# A minibinder on the surface of adenylyl-sulfate kinase

The surface we are looking at belongs to adenylyl-sulfate kinase from an unclassified Herbaspirillum. It brings together a strand, neighbouring helices and short loops, with hydrophobic side chains flanked by charged ones. A helical minibinder of 66 residues covers it.

Here is the target: MDTTAQKSCCYWLTGLSGAGKSTIANLIDETLRAQGYRSFVLDGDQLRLGLNNNLSFTKADRSENVRRISEVAKLMVEAGLVVVVSAISPYEDDRQAARRRFRNDEFFEVFIDTDIEVCMERDPKGLYRRAKAKEITHFTGVDDPYERPTHPEFLIGTDLLSARAATDQIVKHYLALNTSTGVQPGRNVR

And here is the starting binder: MDRFAFIFERFKRPETFERLKALLAETQGEDFDPDEDPDVAIEKFLEALFANSKGYSEELRAAARR

The predicted pose of the binder on its target:
Amino acid sequence: MDTTAQKSCCYWLTGLSGAGKSTIANLIDETLRAQGYRSFVLDGDQLRLGLNNNLSFTKADRSENVRRISEVAKLMVEAGLVVVVSAISPYEDDRQAARRRFRNDEFFEVFIDTDIEVCMERDPKGLYRRAKAKEITHFTGVDDPYERPTHPEFLIGTDLLSARAATDQIVKHYLALNTSTGVQPGRNVR
Amino acid sequence: MDRFAFIFERFKRPETFERLKALLAETQGEDFDPDEDPDVAIEKFLEALFANSKGYSEELRAAARR
């Protein structure tokens, strides 16, 4: 039974729909778990089917969505987990409010900075097509704004980096963070 | 390594559980039962987070049976 202590923290992936957030979040989670760490993904789209199923895409409801996700993430980090959030989270004030729930070494904003034209070409969920056809409204980047992070800990341009390369950068950061702050099995052999 | 068994144990800690109950009260409204067995309340919470993800829902049900 693995009882090794681990550093807990939140990686908050923000960016446009289709930018690669969920792909990268799932890869981070899978990679950390393959190395024996305990992690979860909090996916904004999945949460809108459950915990957040009563929230629309208005500014107020997007802010409430981020608030709820950040509260859950805080509970999980306090429980000793690594949490990877995948949510558009378009408003800077909301991301800063989320950040303020955590200590400085517990929250890392990861901006998945994929150009909107690339996101539109990818259109992995068909949502841009539906937004252009006016089947959906309040679509970030089309109808509604996305406010770029001003001081993200990570700036990831997925038009030049593979999802794996982005994942490796974040996992490498976590491993260094865990080493500098936590117990390492076998390190103090005395 | 069973991350759901781990989170079940950690979410039962008193301060954590009170905050979890506050979130359930906010999001479940009339369906919230403040006297509910902690294991059931935690399962409901985790279902609200993860039941719509195929991989997570299978793991969650397995952990809840333990």

Every structure and outcome I describe is computed, not measured. Each mutant is made from the best design so far, the incumbent, and compared with it.

## The first helix and its neighbours

The way I see it, R10K is a non-event for predicted binding. In the binder's first helix, Arg10 rests against the target's Ala79 and hydrogen bonds to its backbone. Lysine stays against Ala79 but loses the bond, and the binder's Phe11 also loses touch with that alanine. Apparently neither interaction is essential. The starting design remains the incumbent.

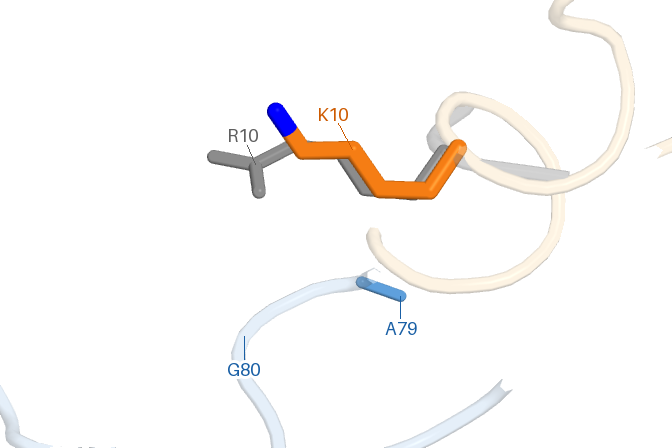
R10K beside target Ala79 and Gly80, with the old side chain in gray, the new one in orange and the target's residues in blue. Each close-up shows one of several predicted models, with close polar atoms joined by dashes; the text follows the consensus of the predictions, so the two can differ.

If F11L is introduced, the prediction for binding is no change. Phe11, next along the binder's helix, lies against the target's Leu75 and Ala79, whereas the smaller leucine finds no lasting partner. I infer that the ring is dispensable in this setting, but a tie leaves the incumbent in place.

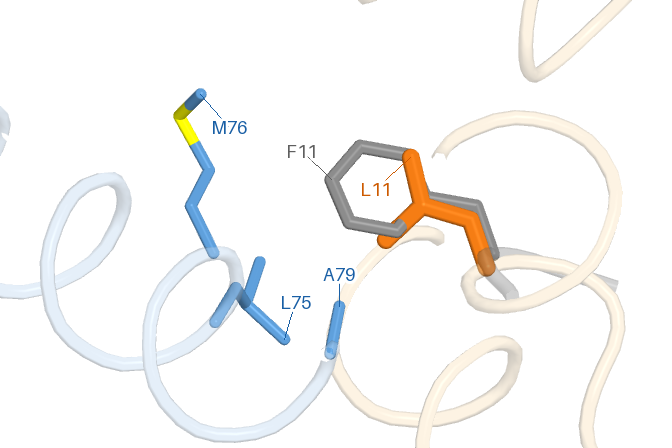
F11L with target Leu75, Met76 and Ala79.

For R3Y with F6V, predicted affinity relative to the incumbent is lower. Both sit in the first helix. The binder's Arg3 forms a salt bridge with target Asp29, leans on Arg33 and Phe40, and hydrogen bonds to the backbone of Ser39. Tyrosine keeps that bond and touches Arg33 and Arg38, but gives up Asp29 and Phe40. Meanwhile, binder Phe6 spans the target's Arg38, Ala79, Gly80 and Leu81, and valine reaches only Arg38. Either loss could be responsible, and neither mutation is kept.

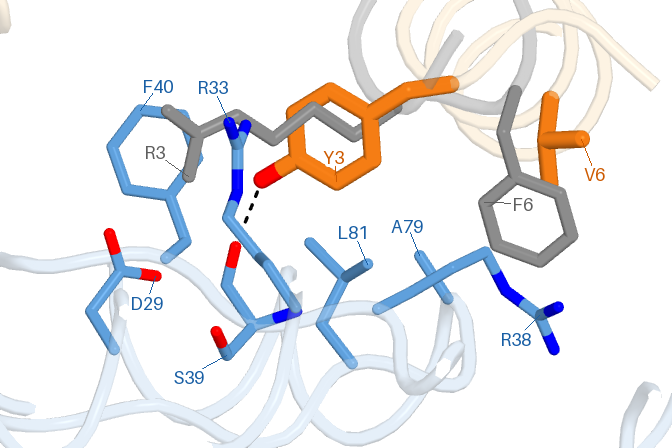
R3Y and F6V among target Asp29, Arg33, Arg38, Ser39, Phe40, Ala79 and Leu81.

Consider F4M, which is expected to leave binding alone. Phe4, also in the binder's first helix, meets the target's Phe40, and methionine does the same. A flexible hydrophobic chain seems to serve as well as a ring. The incumbent stays.

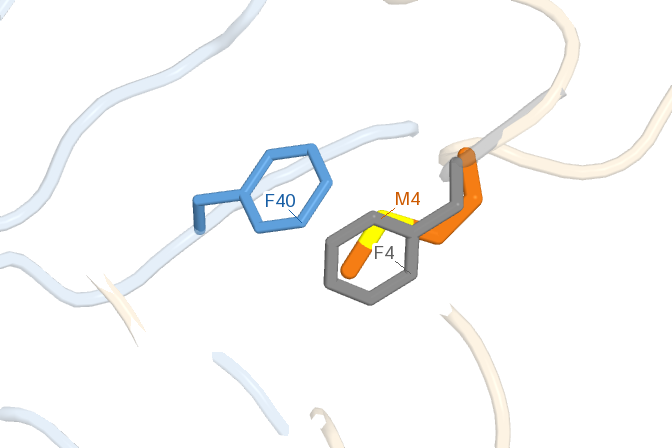
F4M next to target Phe40.

The entry for R10K with T27M reads as an equivalent binder, by prediction. Lysine again loses the backbone bond to target Ala79. In the binder's second helix, Thr27 touches the target's Leu51 and Arg68, while methionine lies against Gly50 and Leu51. This looks like an even exchange of partners, and we carry neither mutation forward.

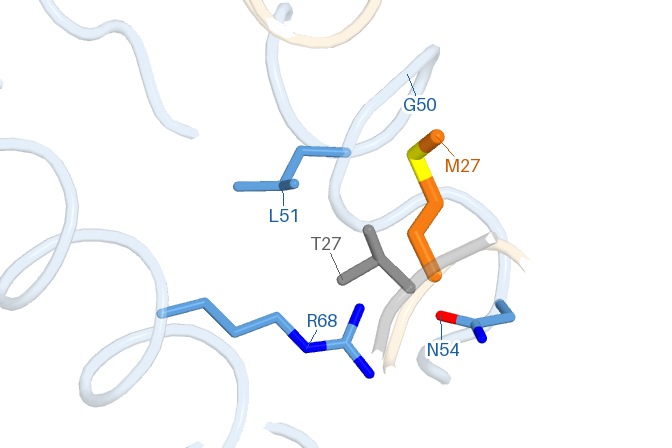
T27M with target Gly50, Leu51, Asn54 and Arg68.

## Around the target's Phe40 and Val72

For Y56I, the predicted outcome is no change in affinity. Tyr56, in the binder's fourth helix, sits against target Phe40 and hydrogen bonds to the backbone of Val41. Isoleucine holds no consistent contact, although binder Phe11 picks up target Met76. The tyrosine appears to be optional, and the incumbent stands.

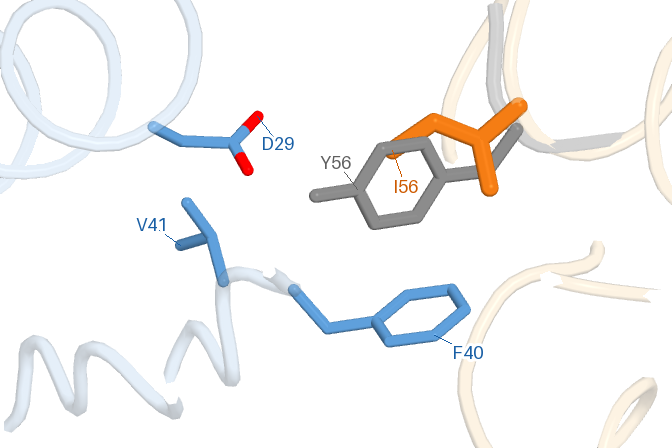
Y56I near target Asp29, Phe40 and Val41.

As I read the prediction, F45Y is a loss for binding. Phe45, in the binder's third helix, touches the target's Val72, and so does tyrosine. Elsewhere, binder Phe50 loses target Met76, and binder Tyr56 loses its backbone bond to target Val41. The only chemical addition is a hydroxyl, which is costly to bury without a partner, so it may sit poorly in these nonpolar surroundings. We keep phenylalanine.

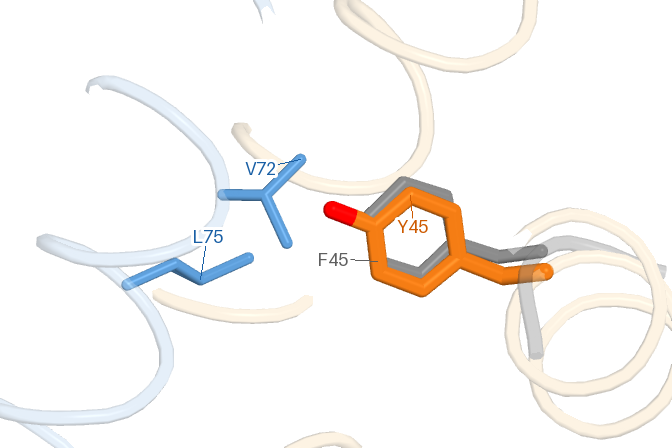
F45Y with target Val72 and Leu75.

If we introduce R3E, the computed verdict for binding is a large impairment. Arginine's salt bridge to target Asp29, its bond to Ser39 and its packing against Arg33 and Phe40 all go, and glutamate only skims the surface. The binder's Ile7 and Phe50 also lose hydrophobic contacts. Tyrosine at this position lacks the salt bridge too, so I suspect that pairing with Asp29 helps seat the helix, and that a negative charge is repelled. Arg3 stays.

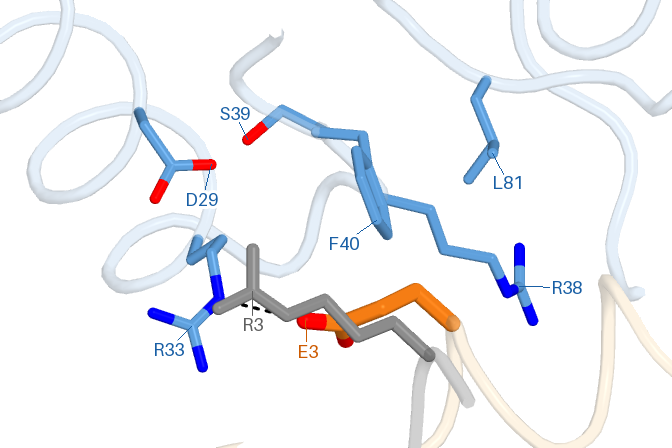
R3E among target Asp29, Arg33, Arg38, Ser39, Phe40 and Leu81.

Now take F50I, which leaves modelled binding about where it is. From the binder's third helix, Phe50 reaches the target's Phe40, Leu42 and Met76, while isoleucine merely grazes Phe40 and Gln46. New contacts, from binder Phe11 to target Met76 and binder Ala51 to target Leu49, might compensate, but others vanish, so the contacts do not fully explain the tie. The incumbent is unchanged.

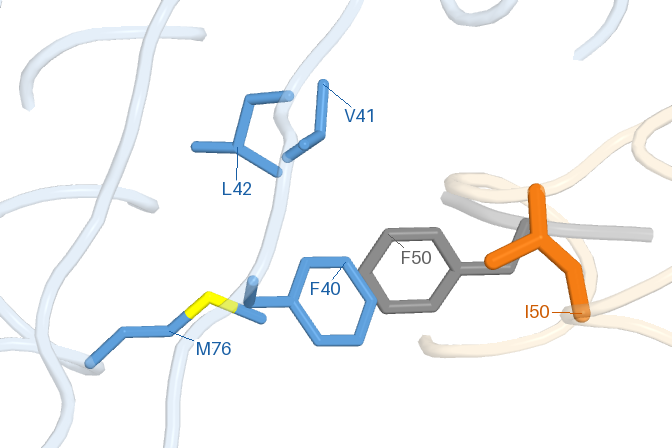
F50I with target Phe40, Val41, Leu42 and Met76.

## Along the target helix bearing Glu71 and Leu75

The L20G mutant goes down as an equivalent binder in the prediction. Leu20, in the binder's second helix, hardly reaches target Leu75, and the same is true of glycine. Some packing is lost elsewhere, while the binder's Thr27 and Gln28 gain hydrogen bonds to the target's Asn54 and Leu51, respectively. These shifts may cancel. Leucine is retained.

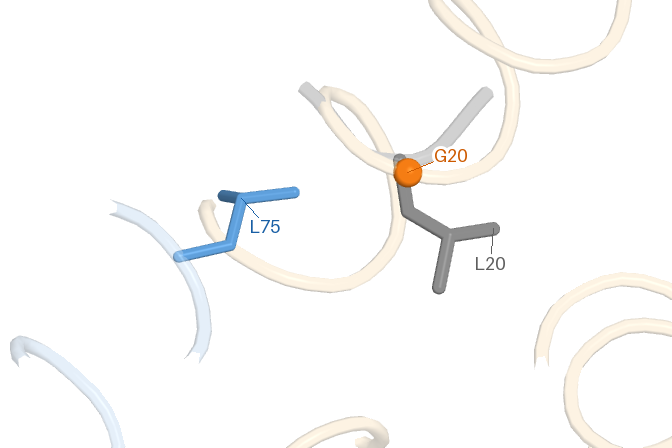
L20G near target Leu75.

With E26D, the prediction is unchanged affinity. Glu26, further along that binder helix, forms a salt bridge with target Arg67 while lying near the like charges of Glu64 and Glu71. The shorter aspartate keeps the bridge and is clear of Glu71, though still near Glu64. Either acid seems adequate, and the incumbent holds.

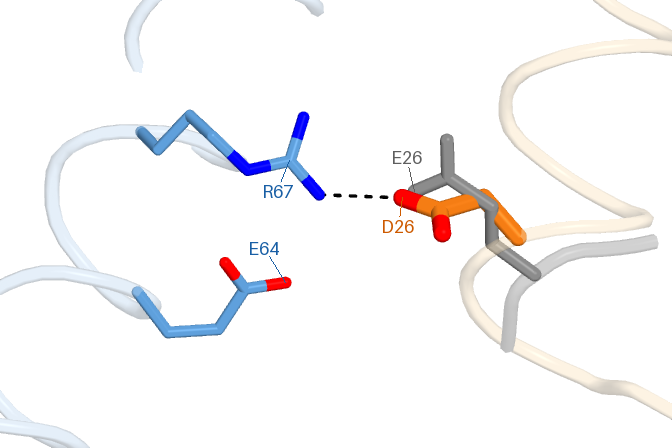
E26D with target Glu64 and Arg67.

To my eye, L23F with L49K is a large loss for predicted binding. In the binder's second helix, Leu23 touches target Glu71, and phenylalanine adds Leu51, Arg68 and Val72. In its third helix, Leu49 nestles among the target's Leu47, Leu51 and Val72, and lysine retains only Leu51. Putting a charge into that hydrophobic cluster is a plausible cause, but the bulkier ring could also crowd its neighbours, and I cannot separate the two. Both are dropped.

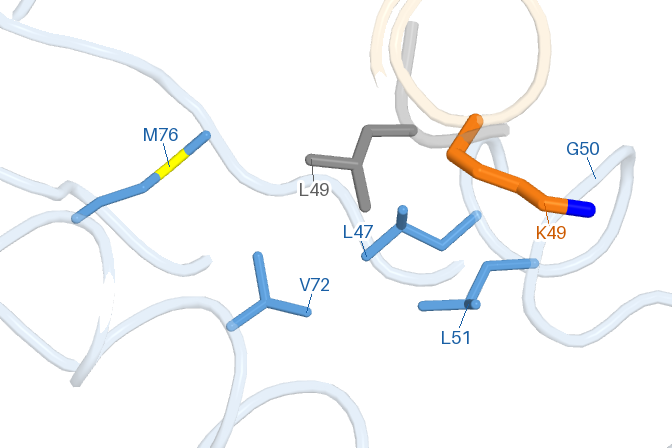
L49K among target Leu47, Gly50, Leu51, Val72 and Met76.

If T16A is introduced, the predicted verdict for binding is improvement. This position in the binder's second helix only brushes target Leu75, whether it holds threonine or alanine. Binder Phe45 gains contact with Leu75, while binder Phe11 loses target Ala79 and binder Tyr56 lets go of target Phe40 and Val41. Those contacts offer no clear explanation, though alanine's preference for helices may help. This mutant becomes the incumbent.

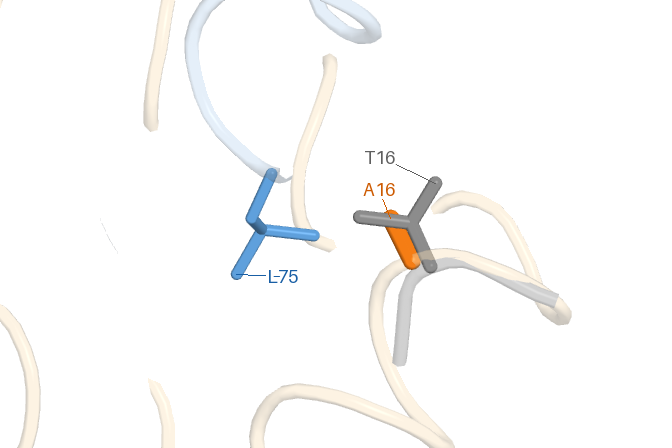
T16A near target Leu75.

Add F6I and T27S to that design, and computed affinity for the target is higher. In the incumbent, binder Phe6 touches the target's Arg38 and Leu81; isoleucine keeps both and adds Ala79. At binder position 27, serine gives up threonine's contact with target Arg68, stays against Leu51 and gains a hydrogen bond to its backbone. Binder Phe11 also picks up target Met76 and Ala79. Better seating of the first helix, the new bond, or both could account for the gain. The pair joins T16A in the new incumbent.

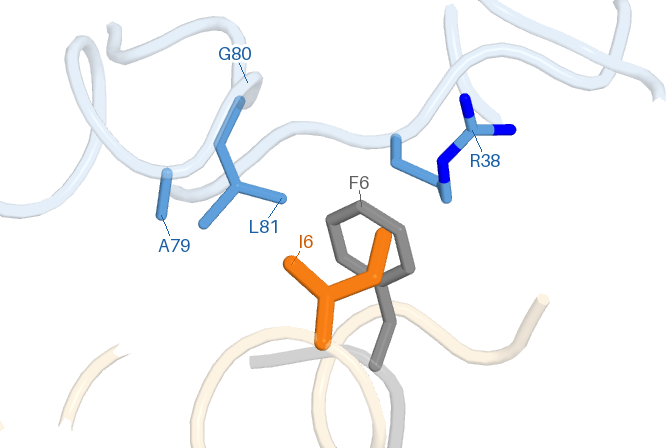
F6I with target Arg38, Ala79, Gly80 and Leu81.

Consider A16F with L23K, a pair predicted to worsen binding. Where binder Ala16 scarcely meets target Leu75, phenylalanine covers Leu75, Glu78 and Ala79. Binder Leu23 rests on target Arg68 and Glu71; lysine touches Glu71 and Val72 and forms a salt bridge with Glu71, but approaches the positive Arg67. The binder's Ile6 also loses target Ala79 and Leu81. Repulsion, or a ring that nudges the first helix, may outweigh the added contacts. Neither mutation is kept.

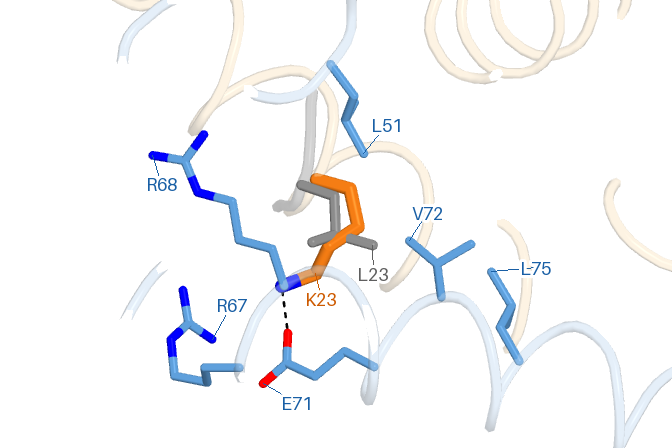
L23K among target Leu51, Arg67, Arg68, Glu71, Val72 and Leu75.

## The whole interface

The best design overall carries F6I, T16A and T27S. It is predicted to bind better than the start, and its interface is modelled with confidence.

Its sequence is: MDRFAIIFERFKRPEAFERLKALLAESQGEDFDPDEDPDVAIEKFLEALFANSKGYSEELRAAARR

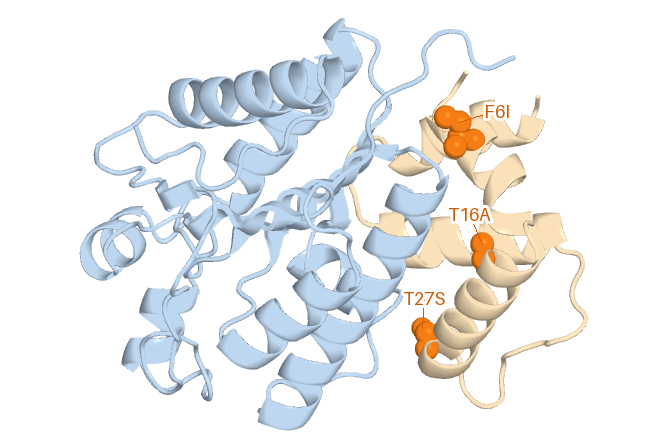
The final complex, with the target in pale blue, the binder in pale orange and the side chains that differ from the start as orange spheres.

So what does this target want? Most clearly, the predictions favor arginine at binder position 3, facing target Asp29. They favor phenylalanine over tyrosine at 45 and, less certainly, leucine at 49, both against the hydrophobic patch around target Val72. They also favor alanine at 16, and the combination of isoleucine at 6, near target Leu81, with serine at 27, by the backbone of target Leu51. Either acid at 26 can pair with target Arg67, and binder positions 4, 10, 11, 20, 50 and 56 tolerate the replacements tried.

The predictions argue against a negative charge at binder position 3 and a hydroxyl on the ring at 45. They also disfavor R3Y with F6V, L23F with L49K, and A16F with L23K, even though those last two pairs each offer the target a larger side chain with new contacts.